Side-chain replacements in a minibinder against an MmcQ-like protein

The target was an MmcQ-like protein from Campylobacterota.

Target sequence: MNFEQLDTYIRAKQGVTFDYPFDEKVRVYRIAEKMFALTSEDRPISVNLKFDPLYALELRSLYKGIIAGYHMNKKHWNTVTVEDSDVDDETVKELIDHSYDLVYEKLTKKQKALLG

Starting binder sequence: PPPSLENQILLGIVQDIIDELMPIYIAVYDIDVYEEVGEEDTEEKEKEREALEDEIQATLKEMEKIFAVLMAIKAALLQ

Predicted complex (target, then binder):
Amino acid sequence: MNFEQLDTYIRAKQGVTFDYPFDEKVRVYRIAEKMFALTSEDRPISVNLKFDPLYALELRSLYKGIIAGYHMNKKHWNTVTVEDSDVDDETVKELIDHSYDLVYEKLTKKQKALLG
Amino acid sequence: PPPSLENQILLGIVQDIIDELMPIYIAVYDIDVYEEVGEEDTEEKEKEREALEDEIQATLKEMEKIFAVLMAIKAALLQ
């Protein structure tokens, strides 16, 4: 999966916005102001996603392309390499959906109402 | 041309500050308002969760202002 394909999939999800809170390179994708995915155009293309901690342990044991997140809470955040990776595109999409759903679940009722 | 030796040192210091602040930003972001306030589905608890979330977002926005200043300093050092 390349950056354009990754970006297109993430932005197609309901209520997604993005910004650059840290630097000019790291794009942060949000729903109701809450982060659920981070990526950059730096090669190899990767995405940082939020997982349940036990699920993250399993994924990191199964895939070379999944490691604990850099500069992030390693309990919940993981770096998924998507370019030239042992993680196929359908799995990447499922993991993006998982991160989105985890963040959505923890939104307040007010925040969920803003998403519609 | 590359920045002066002095500016290269200052760039490293500014980057170190950014690298130290980023995990703090993520820790504030990762505060679970349901765990902190409680999971009860009552109007009182929902208002408490919303108030805490507003405080979290205000703190993150202040940290983002700090990141913006640090990025402006980096840009000036690279001129």
């Amino acid at each position: 999966m390349n950056f354009e394909q990754l970006d297109t999939y993430i932005r197609a999800k309901q209520g997604v916005t993005f910004d650059y809170p840290f630097d000019e390179k790291v794009r942060v994708y949000r729903i109701a102001e809450k982060m659920f995915a981070l990526t950059s155009e730096d090669r190899p293309i990767s995405v940082n996603l939020k997982f349940d901690p036990l699920y993250a342990l399993e994924l990191r044991s199964l895939y070379k392309g999944i490691i604990a997140g850099y500069h992030m809470n390693k309990k919940h955040w993981n770096t998924v390499t998507v370019e030239d990776s042992d993680v196929d595109d359908e799995t990447v999409k499922e993991l993006i959906d998982h991160s989105y759903d985890l963040v959505y679940e923890k939104l307040t009722k007010k925040q969920k109402a803003l998403l519609g | 041309p590359p920045p002066s030796l002095e500016n290269q040192i200052l760039l490293g210091i500014v980057q170190d500050i950014i690298d130290e602040l980023m995990p703090i930003y993520i820790a504030v972001y990762d505060i679970d308002v349901y765990e902190e306030v409680g999971e009860e589905d009552t109007e009182e608890k929902e208002k408490e969760r919303e108030a805490l979330e507003d405080e979290i977002q205000a703190t993150l926005k202040e940290m983002e202002k700090i990141f913006a200043v640090l990025m402006a300093i980096k840009a000036a050092l690279l001129q």

All structures and outcomes described here were computed, and none was measured in an experiment.

Step 1. D30→Q + E53→W was made on the starting design, the first baseline. Binder D30 had a salt bridge to target K50 and a hydrogen bond to W77, while binder E53 bonded with target K34 and Q111. Predicted affinity was lower, and the replacements were dropped. The binder could not be placed reliably, perhaps because both target lysines had lost their acidic partners.

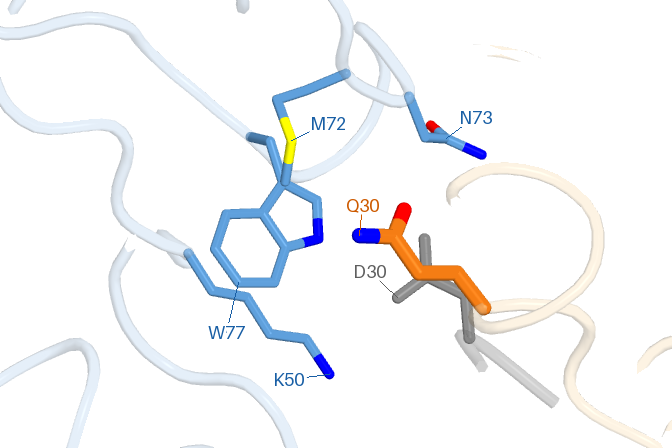
D30→Q near target K50, M72, N73 and W77, with the old side chain gray, the new one orange and target residues blue. Only one of the repeated predictions is pictured each time, with dashes for its possible hydrogen bonds; the description keeps to bonds found in a majority of the models.

Step 2. D30→K + E50→R changed the partner of target K50 and a glutamate resting against target T108 and K110. The calculation strongly disfavored the pair. No dependable complex emerged; repulsion between the new positive charges and the target's lysines was a likely cause.

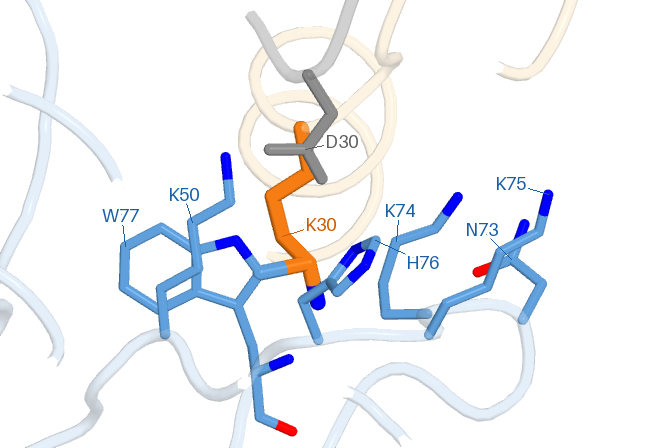
D30→K beside target K50, N73 and W77.

Step 3. In V33→A + M71→Y, the valine had grazed target K106 and T108, and the methionine had lain against target D23. Predicted affinity was essentially unchanged, so the baseline stayed. The tyrosine reached target F22 as well as D23, the alanine made no lasting contact, and binder Y34 lost its packing against target L107. Gains and losses may have cancelled.

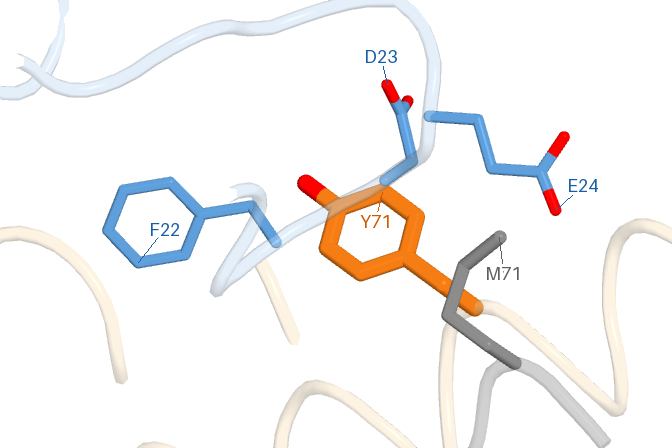
M71→Y with target F22, D23 and E24.

Step 4. M22→S + Q57→M replaced a methionine touching target F22 and H71 and a glutamine at the edge of target E33 and K34. The calculation had no real preference. The serine only brushed target F22, while the new methionine settled against target E33, possibly making up for the lost packing.

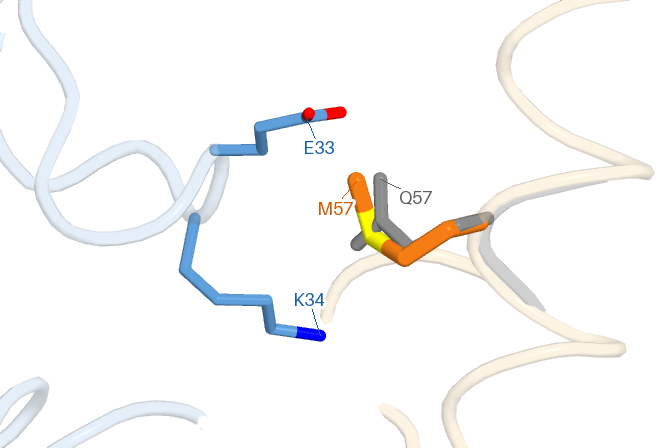
Q57→M next to target E33 and K34.

Step 5. Y34→W + Q57→R altered the same glutamine and a tyrosine that lay against target K106 and L107, hydrogen-bonded to the L107 backbone. Predicted affinity stayed level. The tryptophan bonded to the backbone of target K106, and the arginine formed a salt bridge with target E33. Binder E53, however, lost its hydrogen bond to target Q111 and its packing against K34, perhaps offsetting these gains.

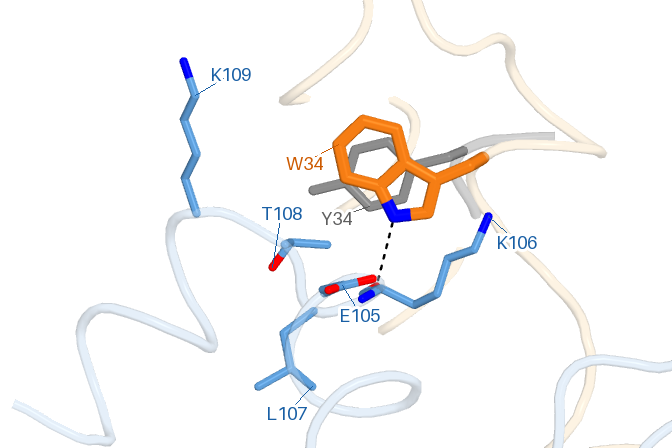
Y34→W alongside target E105 to K109.

Step 6. Y25→K + E53→P removed a ring that touched target F22 and M35 and hydrogen-bonded to R30, along with the partner of target K34 and Q111. Predicted affinity was far lower. The binding geometry became uncertain. Proline lacks the backbone amide hydrogen a helix uses and may have distorted the binder's third helix, though its effect was not isolated.

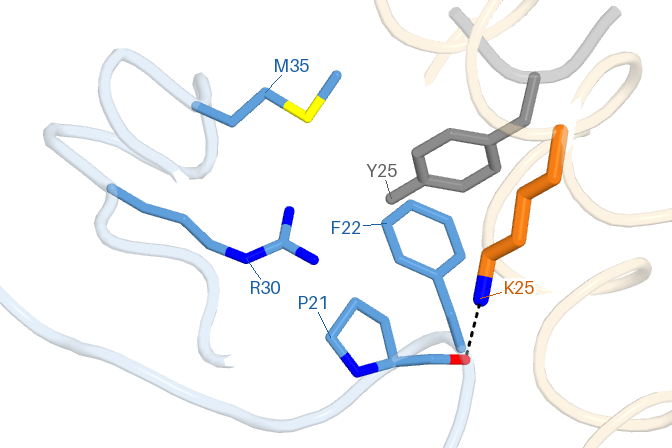
Y25→K among target P21, F22, R30 and M35.

Step 7. Y34→M + M71→Q changed the residues lying against target K106 and L107 and against target D23, respectively. The calculation neither favored nor disfavored them. The new methionine kept only glancing contacts, but the glutamine hydrogen-bonded to the backbone of target F22, and binder F67 reached target P21. Tightening at one end plausibly balanced loosening at the other.

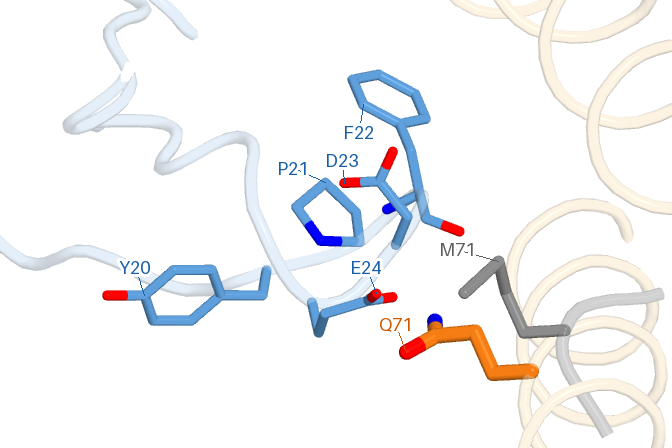
M71→Q with target Y20 to E24.

Step 8. In D32→L + F67→Y, the loop aspartate had formed a salt bridge with target K106, and the phenylalanine had leaned on target F22. This variant was heavily disfavored by the calculation and could not be positioned with confidence. A hydroxyl may have been awkward in the aromatic contact, although the loop replacement could also have contributed.

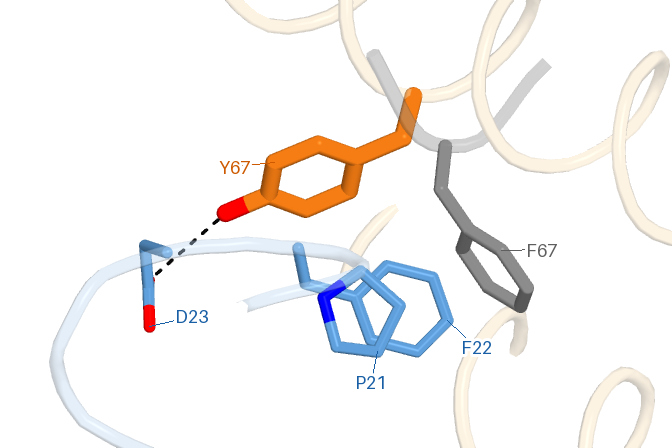
F67→Y near target P21, F22 and D23.

Step 9. D32→E + F67→H changed the same partners of target K106 and F22. Predicted affinity was lower, again without a trustworthy binding arrangement. Since the loop kept its charge, the more polar ring at binder position 67 was a plausible common cause in this step and the previous one.

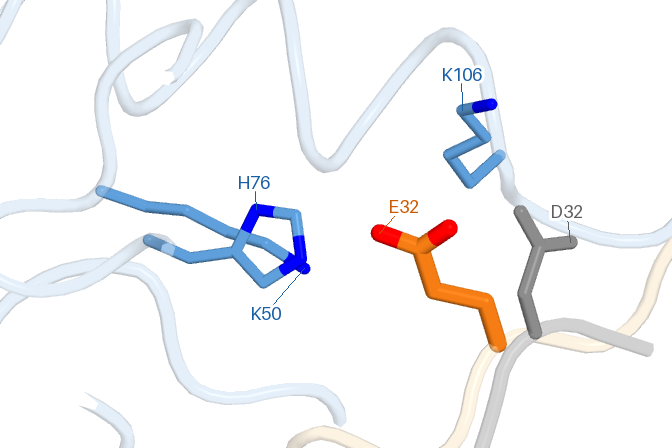
D32→E with target K50, H76 and K106.

Step 10. Y25→R + E50→A replaced the tyrosine contacting target F22, R30 and M35 and the glutamate beside target T108 and K110. Predicted affinity hardly moved, and the starting design remained the baseline. The arginine lay against target F22 and bonded to the P21 backbone, apparently standing in for the ring. The alanine only skimmed target T108, suggesting that the glutamate's packing was dispensable.

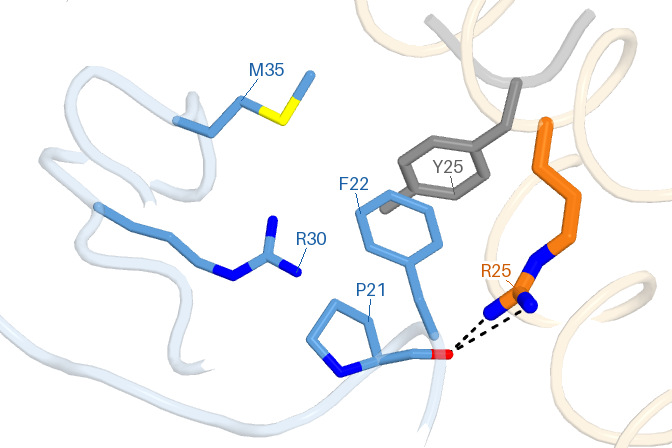
Y25→R among target P21, F22, R30 and M35.

Step 11. L10→K + P23→M fell in the binder's first helix, where the leucine had no lasting target contact and the proline just reached target H71. Predicted affinity was higher, and this became the baseline. The methionine packed against target H71 and the lysine made no stable contact, while binder Y34 lost its packing against target L107. Better contact with the histidine or removal of a helical proline may have helped, but neither replacement was tried alone.

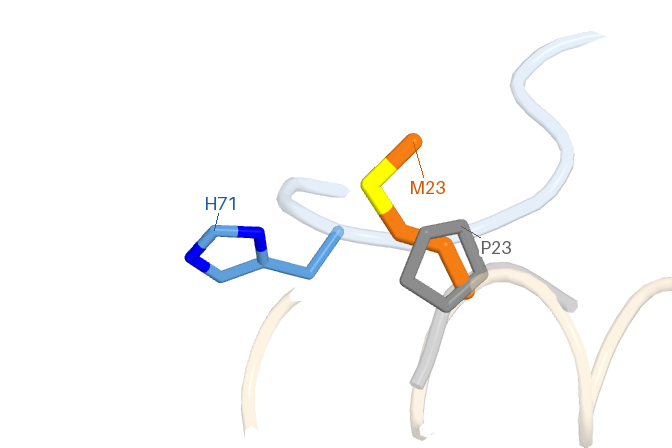
P23→M beside target H71.

Step 12. R49→T + Q57→H changed third-helix residues in faint contact with target T108 and with target E33 and K34, respectively. The calculation disfavored the pair. The threonine made no lasting contact, and the histidine grazed target E33. Binder Y29 and Y34 lost their hydrogen bonds to target K34 and L107, respectively, suggesting an indirect shift in how the binder sat.

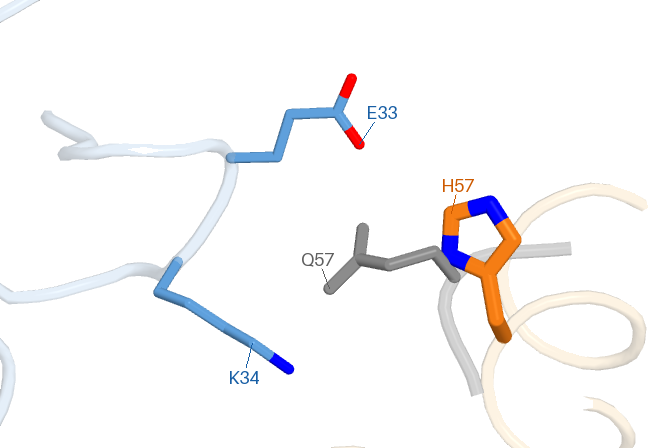
Q57→H next to target E33 and K34.

Step 13. In E50→Y + E64→W, the first glutamate had touched target T108 and K110; the second had a salt bridge to target R30, close to target P21 and the like-charged D19. Predicted affinity was much lower, and no reliable placement was found. Crowding by the large rings or loss of the salt bridge could have been responsible.

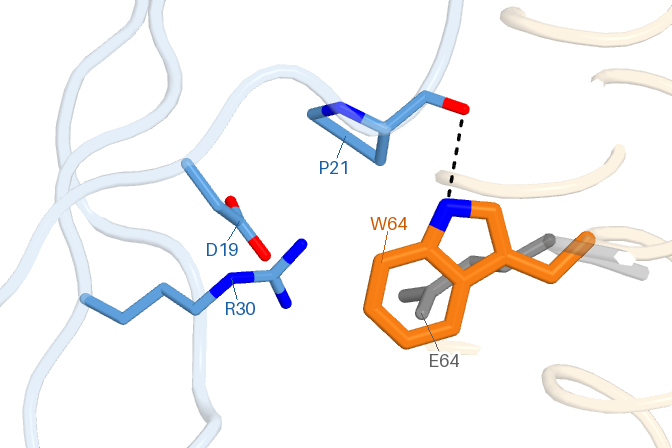
E64→W with target D19, P21 and R30.

Step 14. Y25→F + D32→M removed the hydroxyl bonded to target R30 and the charge paired with target K106. The variant was disfavored by the calculation. The ring still touched target F22 and M35, but the methionine only brushed target K34. Binder Q15 and I18 gained contacts while Y29 and Y34 lost hydrogen bonds, so the binder may have shifted to a poorer fit.

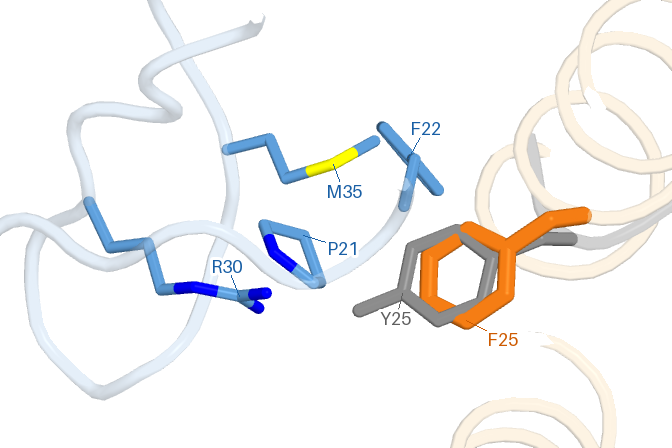
Y25→F among target P21, F22, R30 and M35.

Step 15. D19→N + Y34→D replaced an aspartate against target H71 and the tyrosine touching target K106 and bonded to L107. Predicted affinity was about equal to that of the baseline, which was kept. The asparagine stayed on target H71, and the new aspartate formed a salt bridge with target K106, possibly compensating for the ring.

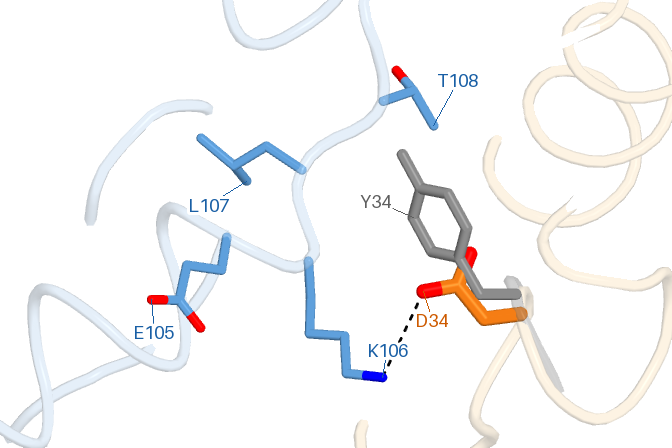
Y34→D alongside target E105 to T108.

Step 16. D32→Y + D41→E changed loop residues salt-bridged to target K106 and K109, respectively. The calculation was indifferent. Neither new side chain held a contact, and packing rearranged elsewhere, with binder Y25 reaching target P21 and binder I26 reaching target F22 and W77. The loop salt bridges therefore seemed replaceable.

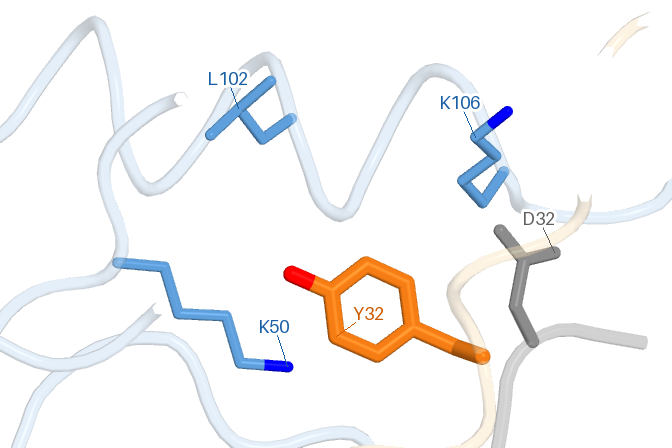
D32→Y near target K50, L102 and K106.

Step 17. In Y34→F + R49→D, the tyrosine had contacted target K106 and the L107 backbone, and the arginine had grazed target T108. Predicted affinity came out lower. The phenylalanine now lay loosely by target N73 and K75, the new aspartate had no steady partner, and binder D32 lost target K106. Both variants lacking binder R49 had fared worse, hinting at a role its sparse contacts did not explain.

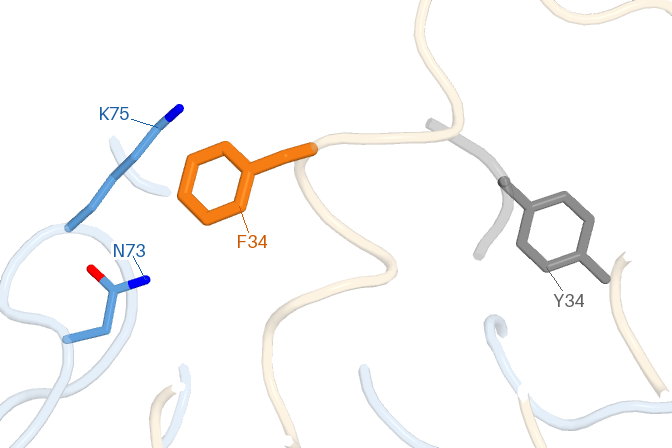
Y34→F near target N73 and K75, with the old binder laid onto the new pose.

Step 18. Y29→D + V33→P replaced a first-helix tyrosine that lay against target K34, M35 and W77, with backbone hydrogen bonds to K34 and M35, and a valine grazing target K106 and T108. The calculation strongly favored the pair, which became the baseline. The aspartate kept both hydrogen bonds and the packing against target M35, while the proline only brushed target K106. Binder I26 now reached target W77, and binder Y34 regained its packing against target L107. A small acid may have fitted this lysine-rich surface better, and proline may have steadied the start of the second helix; their shares could not be separated.

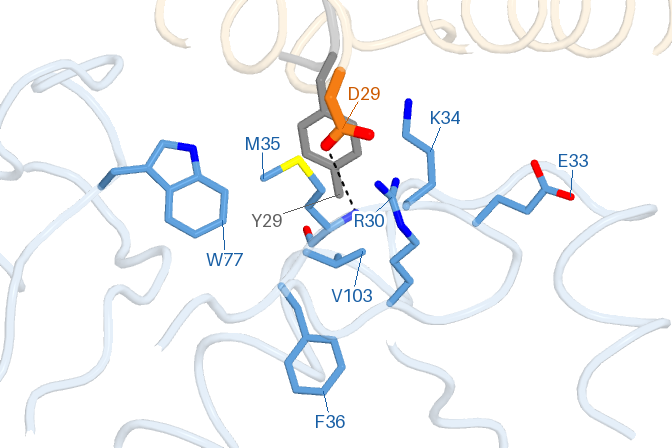
Y29→D with target R30, K34, M35 and W77.

The best design came from step 18. It carried L10→K + P23→M + Y29→D + V33→P, and its predicted affinity was far higher than that of the starting design.

Final sequence: PPPSLENQIKLGIVQDIIDELMMIYIAVDDIDPYEEVGEEDTEEKEKEREALEDEIQATLKEMEKIFAVLMAIKAALLQ

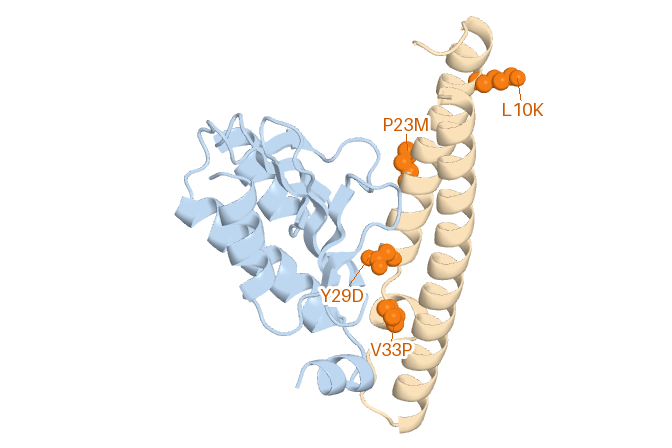
The final complex, with the target pale blue, the binder pale orange and side chains that differ from the start as orange spheres.

Against this target, the predictions favored a first helix with nonpolar or aromatic side chains at binder positions 22, 23, 25 and 26, covering target F22, M35, H71, M72 and W77, although serine at binder 22 and arginine at 25 were tolerated. They favored aspartate at binder 29, bonded to target K34 and M35, together with proline at binder 33. They also favored keeping acids at binder 30, 53 and 64, opposite target K50, K34 and R30, as well as binder R49 and, against target F22, binder F67.

Binder positions 34, 57 and 71 accepted varied side chains without gain. The calculation most disfavored variants that put positive charge beside target lysines, proline or a pair of bulky rings in place of third-helix acids, or tyrosine at binder 67. Because all replacements came in pairs, these single-position preferences remained inferences.